# Side-chain changes in a minibinder against a response regulator protein

The binder covered a surface of the target, a response regulator protein, where helices and loops presented exposed leucines and a tyrosine among charged side chains. All structures and binding outcomes here came from prediction, and none from measurement.

Target sequence: MTTQVPWNEIILEEFINLALLTKDEEMILRTRIYGWTVREQADRLDMSVSSVNRIIKRIKNKYDDVEKYSAILPPRKTSKKETNLDDD

Starting binder, 93 residues: STEAEETLARLIKFARYLRGQVRAGLMSPEQFVEIATKTLTNLVRNGEEDPDANEQTYPAIALRKRVLQLLADAGVTDMKSLDAFMDALEALQ

Predicted starting complex, target first:
Amino acid sequence: MTTQVPWNEIILEEFINLALLTKDEEMILRTRIYGWTVREQADRLDMSVSSVNRIIKRIKNKYDDVEKYSAILPPRKTSKKETNLDDD
Amino acid sequence: STEAEETLARLIKFARYLRGQVRAGLMSPEQFVEIATKTLTNLVRNGEEDPDANEQTYPAIALRKRVLQLLADAGVTDMKSLDAFMDALEALQ
Repeated sequence: MTTQVPWNEIILEEFINLALLTKDEEMILRTRIYGWTVREQADRLDMSVSSVNRIIKRIKNKYDDVEKYSAILPPRKTSKKETNLDDD
Repeated sequence: STEAEETLARLIKFARYLRGQVRAGLMSPEQFVEIATKTLTNLVRNGEEDPDANEQTYPAIALRKRVLQLLADAGVTDMKSLDAFMDALEALQ
């Protein structure tokens, strides 16, 4: 399965800093990229599933807001392929 | 440290990152202002509209508003005014 965002440390660090992610948003993003399900995130981070989903939505919106200002962030919505942010 | 102190540290890191982009020629001073203003405005709005906002979150919202005002007051158009904004921001620590 191929995502629209080929996450690596360079792209991840660029996005986190450019979008001014909160600590919770960073944690949710990193664990999604690592492969945790929403339920695993909720259980392991002591959060509700609804809170996890709300943070994921915020992260997606932040990415779409800032990608145009970065030379290295790929567009998330260039195809029907889903990113890790879209796979919940 | 407090939520306000953590918020300020992240704001400084964010602004330093954007300044690095401008110094590298990857971003204009005008784009610096656009990104910083939009990002902070959205964070303030999200915080004010949060039904769970409380005494722990209000200082961070107020701090973001203060930084928005510093950005507006600096009138960033070039590296000199951008560096002046950074000095004002870092002086909040």

The binder's first helix lay along target E14, N17, L18 and L20 and reached K23 and E26. Its second helix also met target L18 and L20, along with D65 and Y69. Each mutant was made from and compared with the template, meaning the best design so far.

## E to F at position 34

Binder E34, in the second helix, only grazed target Y69. Replacing it with phenylalanine was computed to be unfavorable, and the starting design remained the template. The mutant could not be placed reliably on the target, so its contacts offered no explanation.

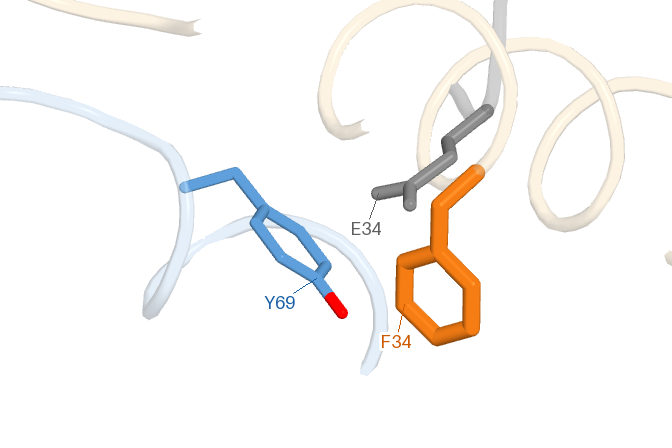
E to F at position 34 beside target Y69, with the old side chain gray, the new one orange and the target's residues blue. In every panel, a dashed line is a polar contact in that particular model; only those that persist from model to model count as bonds in the text.

## T to M at position 39

Binder T39, in the second helix, rested against target L20. With methionine, computed binding went up sharply, and this mutant became the template.

M39 reached target A19, L20, D65 and V66. Nearby, binder I35 gained contact with target V66 and binder L40 with target L20, although binder E6 lost its salt bridge to target K23. The long, flexible, nonpolar side chain probably filled space that threonine had left open.

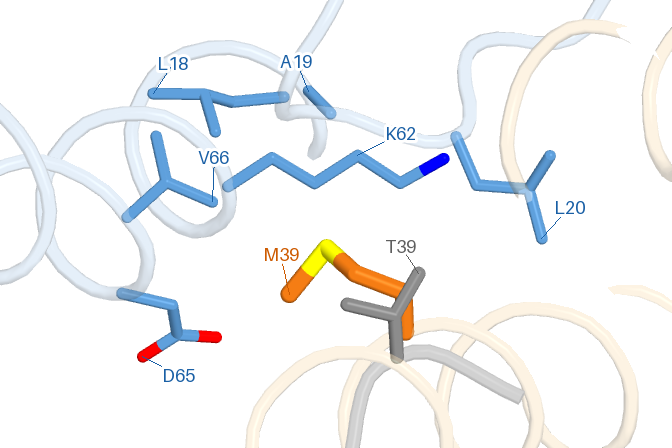
T to M at position 39, with target A19, L20, D65 and V66.

## F to Y at position 14

Binder F14, in the first helix, lay against target L18 and L20. Tyrosine added just a hydroxyl group, yet computed binding went down steeply and the change was dropped. No reliable bound arrangement emerged. One possibility is that this leucine patch tolerated polar groups poorly.

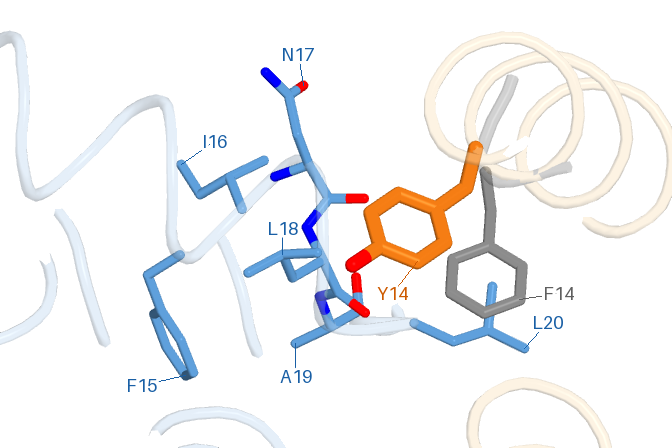
F to Y at position 14, laid onto the template's pose near target L18 and L20.

## I to L at position 35 and M to K at position 39

In the second helix, binder I35 touched target L18, V66 and Y69, while binder M39 touched target A19, L20, D65 and V66. The pair of changes was computed to be strongly unfavorable and was set aside.

L35 retained only target Y69. K39 stayed against target A19 and L20 and hydrogen-bonded to the A19 backbone, but left D65 and V66. Burying a charge may have been costly, though this mutant alone could not separate the two changes.

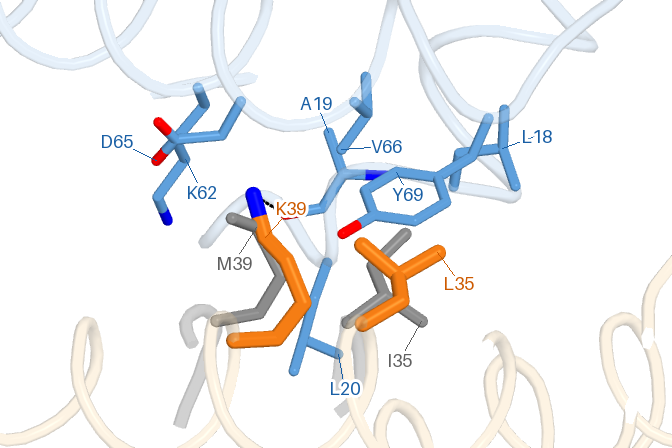
I to L at position 35 and M to K at position 39, with target A19, L20, V66 and Y69.

## Y to R at position 17

From the first helix, binder Y17 hydrogen-bonded to target E14 and leaned on N17 and L18. Arginine sent computed binding far down, so tyrosine stayed.

R17 touched the same residues and formed a salt bridge with target E14, but binder E34 lost its hydrogen bond to target Y69, and binder I35 lost target L18 and V66. The charge pair apparently could not make up for the aromatic ring and the disturbed packing.

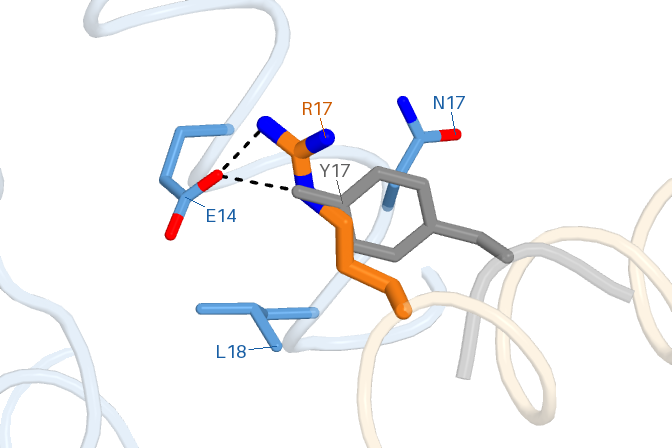
Y to R at position 17, with target E14, N17 and L18.

## F to K at position 14

The ring of binder F14 spanned target L18 and L20. Lysine in its place was computed to be highly unfavorable and was not kept. K14 touched target L20 and hydrogen-bonded to the backbone of I16, but lost L18. Together with the tyrosine result, this suggested a need for a wholly nonpolar side chain.

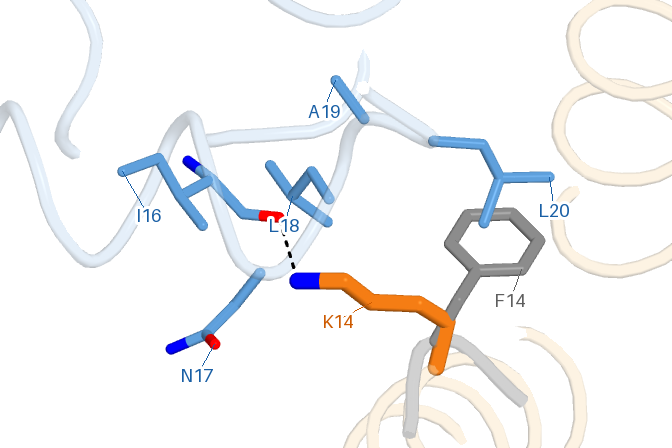
F to K at position 14, with target I16, L18 and L20.

## I to L at position 35

Binder I35, which contacted target L18, V66 and Y69, was now changed alone. Computed binding went up, and L35 joined M39 in the template.

L35 touched only target Y69, so the contacts did not explain the gain. Leucine generally suits helices better than isoleucine, which may have helped. The result also pointed to lysine at position 39 as the harmful change in the earlier pair.

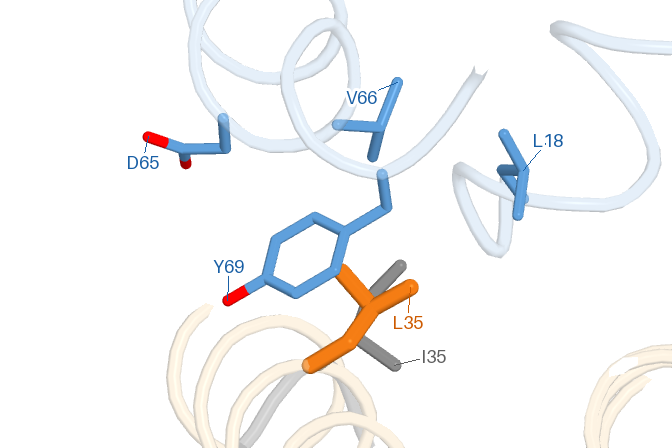
I to L at position 35, with target L18, V66 and Y69.

## Q to K at position 31 and L to W at position 40

Along the second helix, binder Q31 met target Y69 and binder L40 met target L20. When both were changed, computed binding went down a long way, and neither was carried forward.

K31 still touched target Y69, whereas W40 hardly reached target L20, and binder N42 lost a hydrogen bond to target D65. Tryptophan may have been too bulky, but neither change was tested alone.

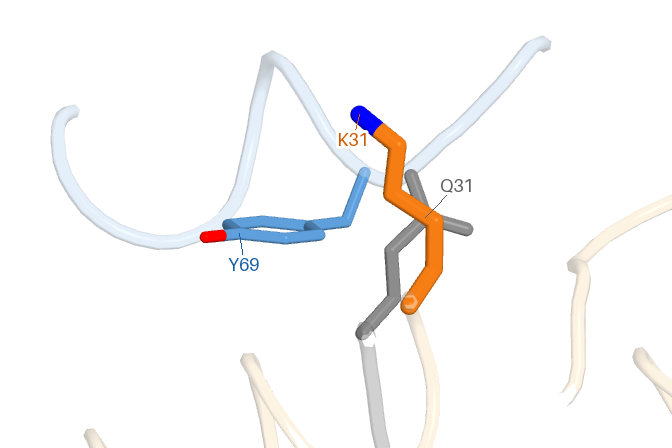
Q to K at position 31, with target Y69.

## Q to K at position 21

Binder Q21, in the first helix, had no consistent partner on the target. Lysine left computed binding about the same, and the template stood. K21 formed a salt bridge with target E14 and touched L18. Exposed salt bridges often gain little over contact with water, which may have applied here.

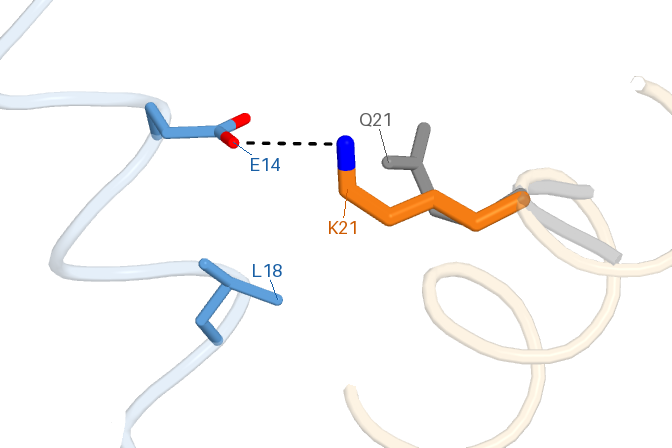
Q to K at position 21, with target E14 and L18.

## N to E at position 46

Binder N46, in the second helix, sat against target R58. Glutamate was computed to be roughly neutral and was not adopted. E46 kept that contact, hydrogen-bonded to target R58 through its own backbone and formed a salt bridge with target K62. It also approached target E25, whose like charge may have canceled the benefit.

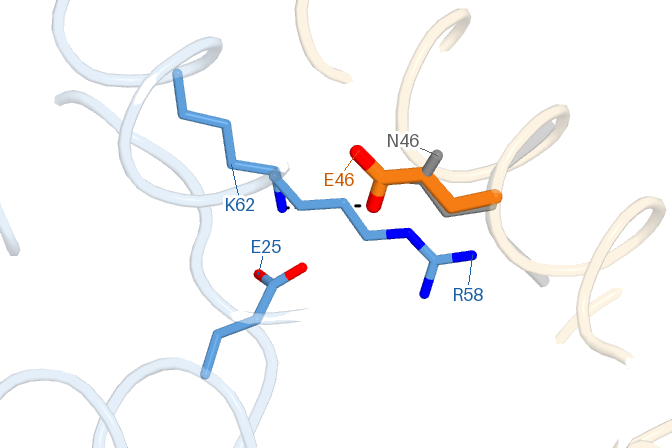
N to E at position 46, with target E25, R58 and K62.

## K to T at position 13 and E to F at position 34

Binder K13, in the first helix, brushed target N17. In this template, binder E34 lay against target Y69 and hydrogen-bonded to it. Together the changes were computed to be very unfavorable, and both were discarded.

T13 still skimmed target N17, while F34 scarcely met target Y69. Binder R10 and N42 also lost hydrogen bonds. Phenylalanine plausibly contributed, given its earlier result, but the share due to threonine was unknown.

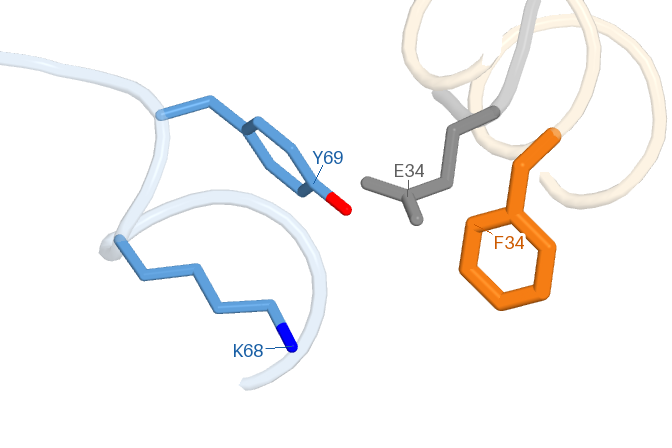
E to F at position 34, with target K68 and Y69.

## N to D at position 46

Binder N46, still against target R58, was changed to the similarly sized aspartate. Computed binding hardly moved, so asparagine remained. D46 made a salt bridge and a backbone hydrogen bond to target R58. As with glutamate, repulsion from nearby target E25 may have offset the attraction.

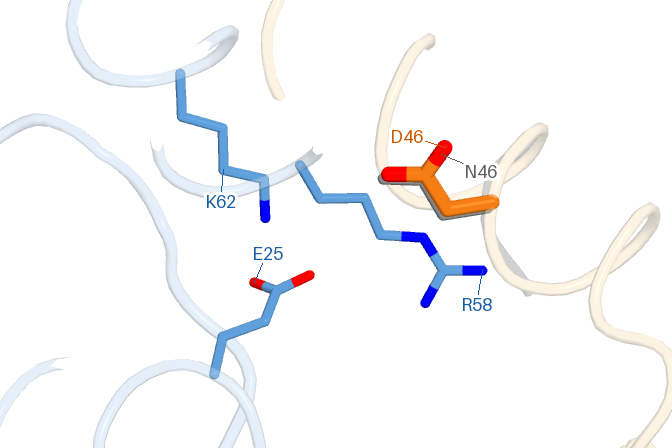
N to D at position 46, with target E25, R58 and K62.

## R to W at position 10

Binder R10, in the first helix, hydrogen-bonded to the backbone of target L21, touched T22 and K23, and formed a salt bridge with E26. Computed binding went down with tryptophan, and arginine was retained.

W10 lay on target L20, L21 and T22 without either polar bond, and binder F14, M39 and L40 each lost some packing. This site probably rewarded arginine's charge and hydrogen bonding more than bulk.

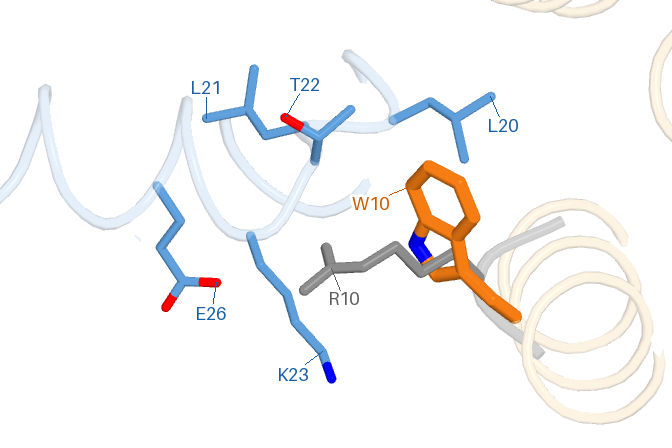
R to W at position 10, with target L21, T22, K23 and E26.

## D to E at position 50

Binder D50, in a loop, made only glancing contact with target R54 and R58. The longer glutamate left computed binding essentially unchanged and was not kept. E50 formed salt bridges with both arginines, but binder D52 lost its own to target R54, suggesting a trade with little net gain.

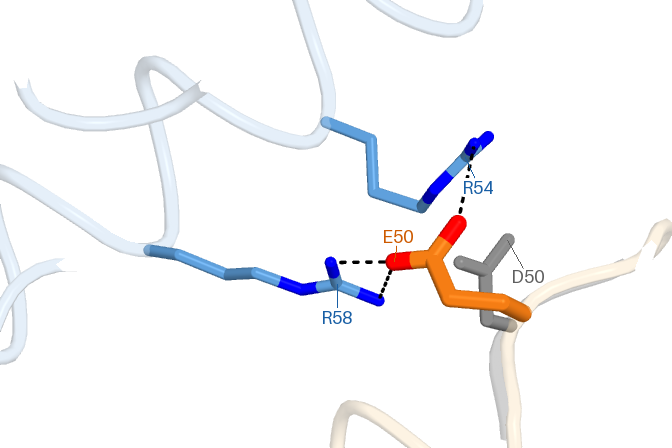
D to E at position 50, with target R54 and R58.

## Q to K at position 21 and L to N at position 43

Binder Q21 lacked a steady contact, while binder L43, in the second helix, rested on target L20. This combination was computed to be favorable and became the template.

K21 again paired with target E14 and touched L18. N43 hydrogen-bonded to target K62 and the L20 backbone, and binder D50 gained salt bridges to target R54 and R58. Because K21 alone had been neutral, the gain probably depended on N43, by itself or together with lysine. Its amide could satisfy polar groups that leucine could not.

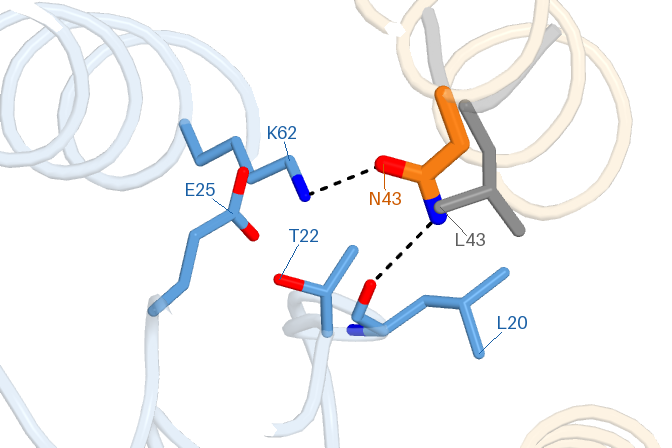
L to N at position 43, with target L20, T22, E25 and K62.

## K to L at position 13

Binder K13 lay just within reach of target N17. With leucine, computed binding stayed about level, and the template was retained. L13 had no lasting target contact, consistent with a position at the margin of the interface.

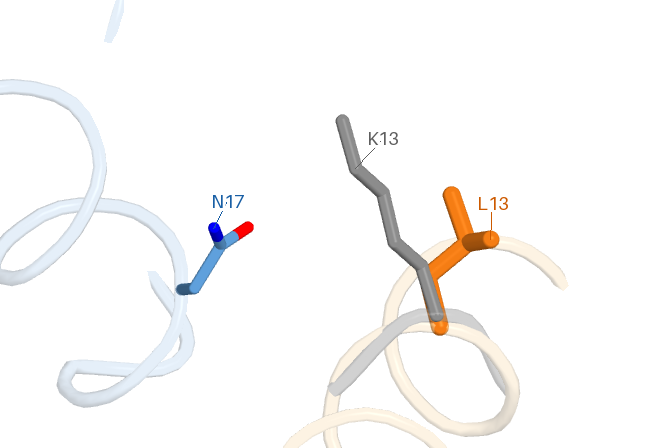
K to L at position 13, with target N17.

## The resulting design

The best design carried T to M at position 39, I to L at position 35, Q to K at position 21 and L to N at position 43. Its computed binding was far above that of the start, and its interface was predicted with confidence.

Final sequence: STEAEETLARLIKFARYLRGKVRAGLMSPEQFVELATKMLTNNVRNGEEDPDANEQTYPAIALRKRVLQLLADAGVTDMKSLDAFMDALEALQ

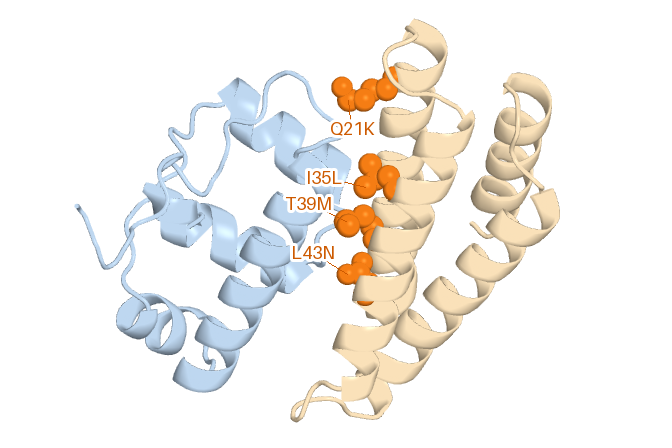
The final complex, with the target pale blue, the binder pale orange and the side chains that differ from the start as orange spheres.

## What this target wants from a binder

The predictions favored nonpolar side chains over target L18, A19, L20 and V66, above all binder F14 and M39, with L40 alongside and L35 against target Y69.

Around that center, they favored well-placed polar groups: binder R10 at target E26 and the L21 backbone, binder Y17 at target E14, binder E34 at target Y69, and binder N43, tested only with K21, at target K62 and the L20 backbone.

They disfavored tyrosine or lysine at binder position 14, lysine at 39, arginine at 17, tryptophan at 10 and phenylalanine at 34. Tryptophan at 40 was suspect but never isolated. Extra salt bridges from positions 21, 46 and 50 did little for computed binding on their own, so the fit of each side chain to its surroundings appeared to matter more than added charge pairs.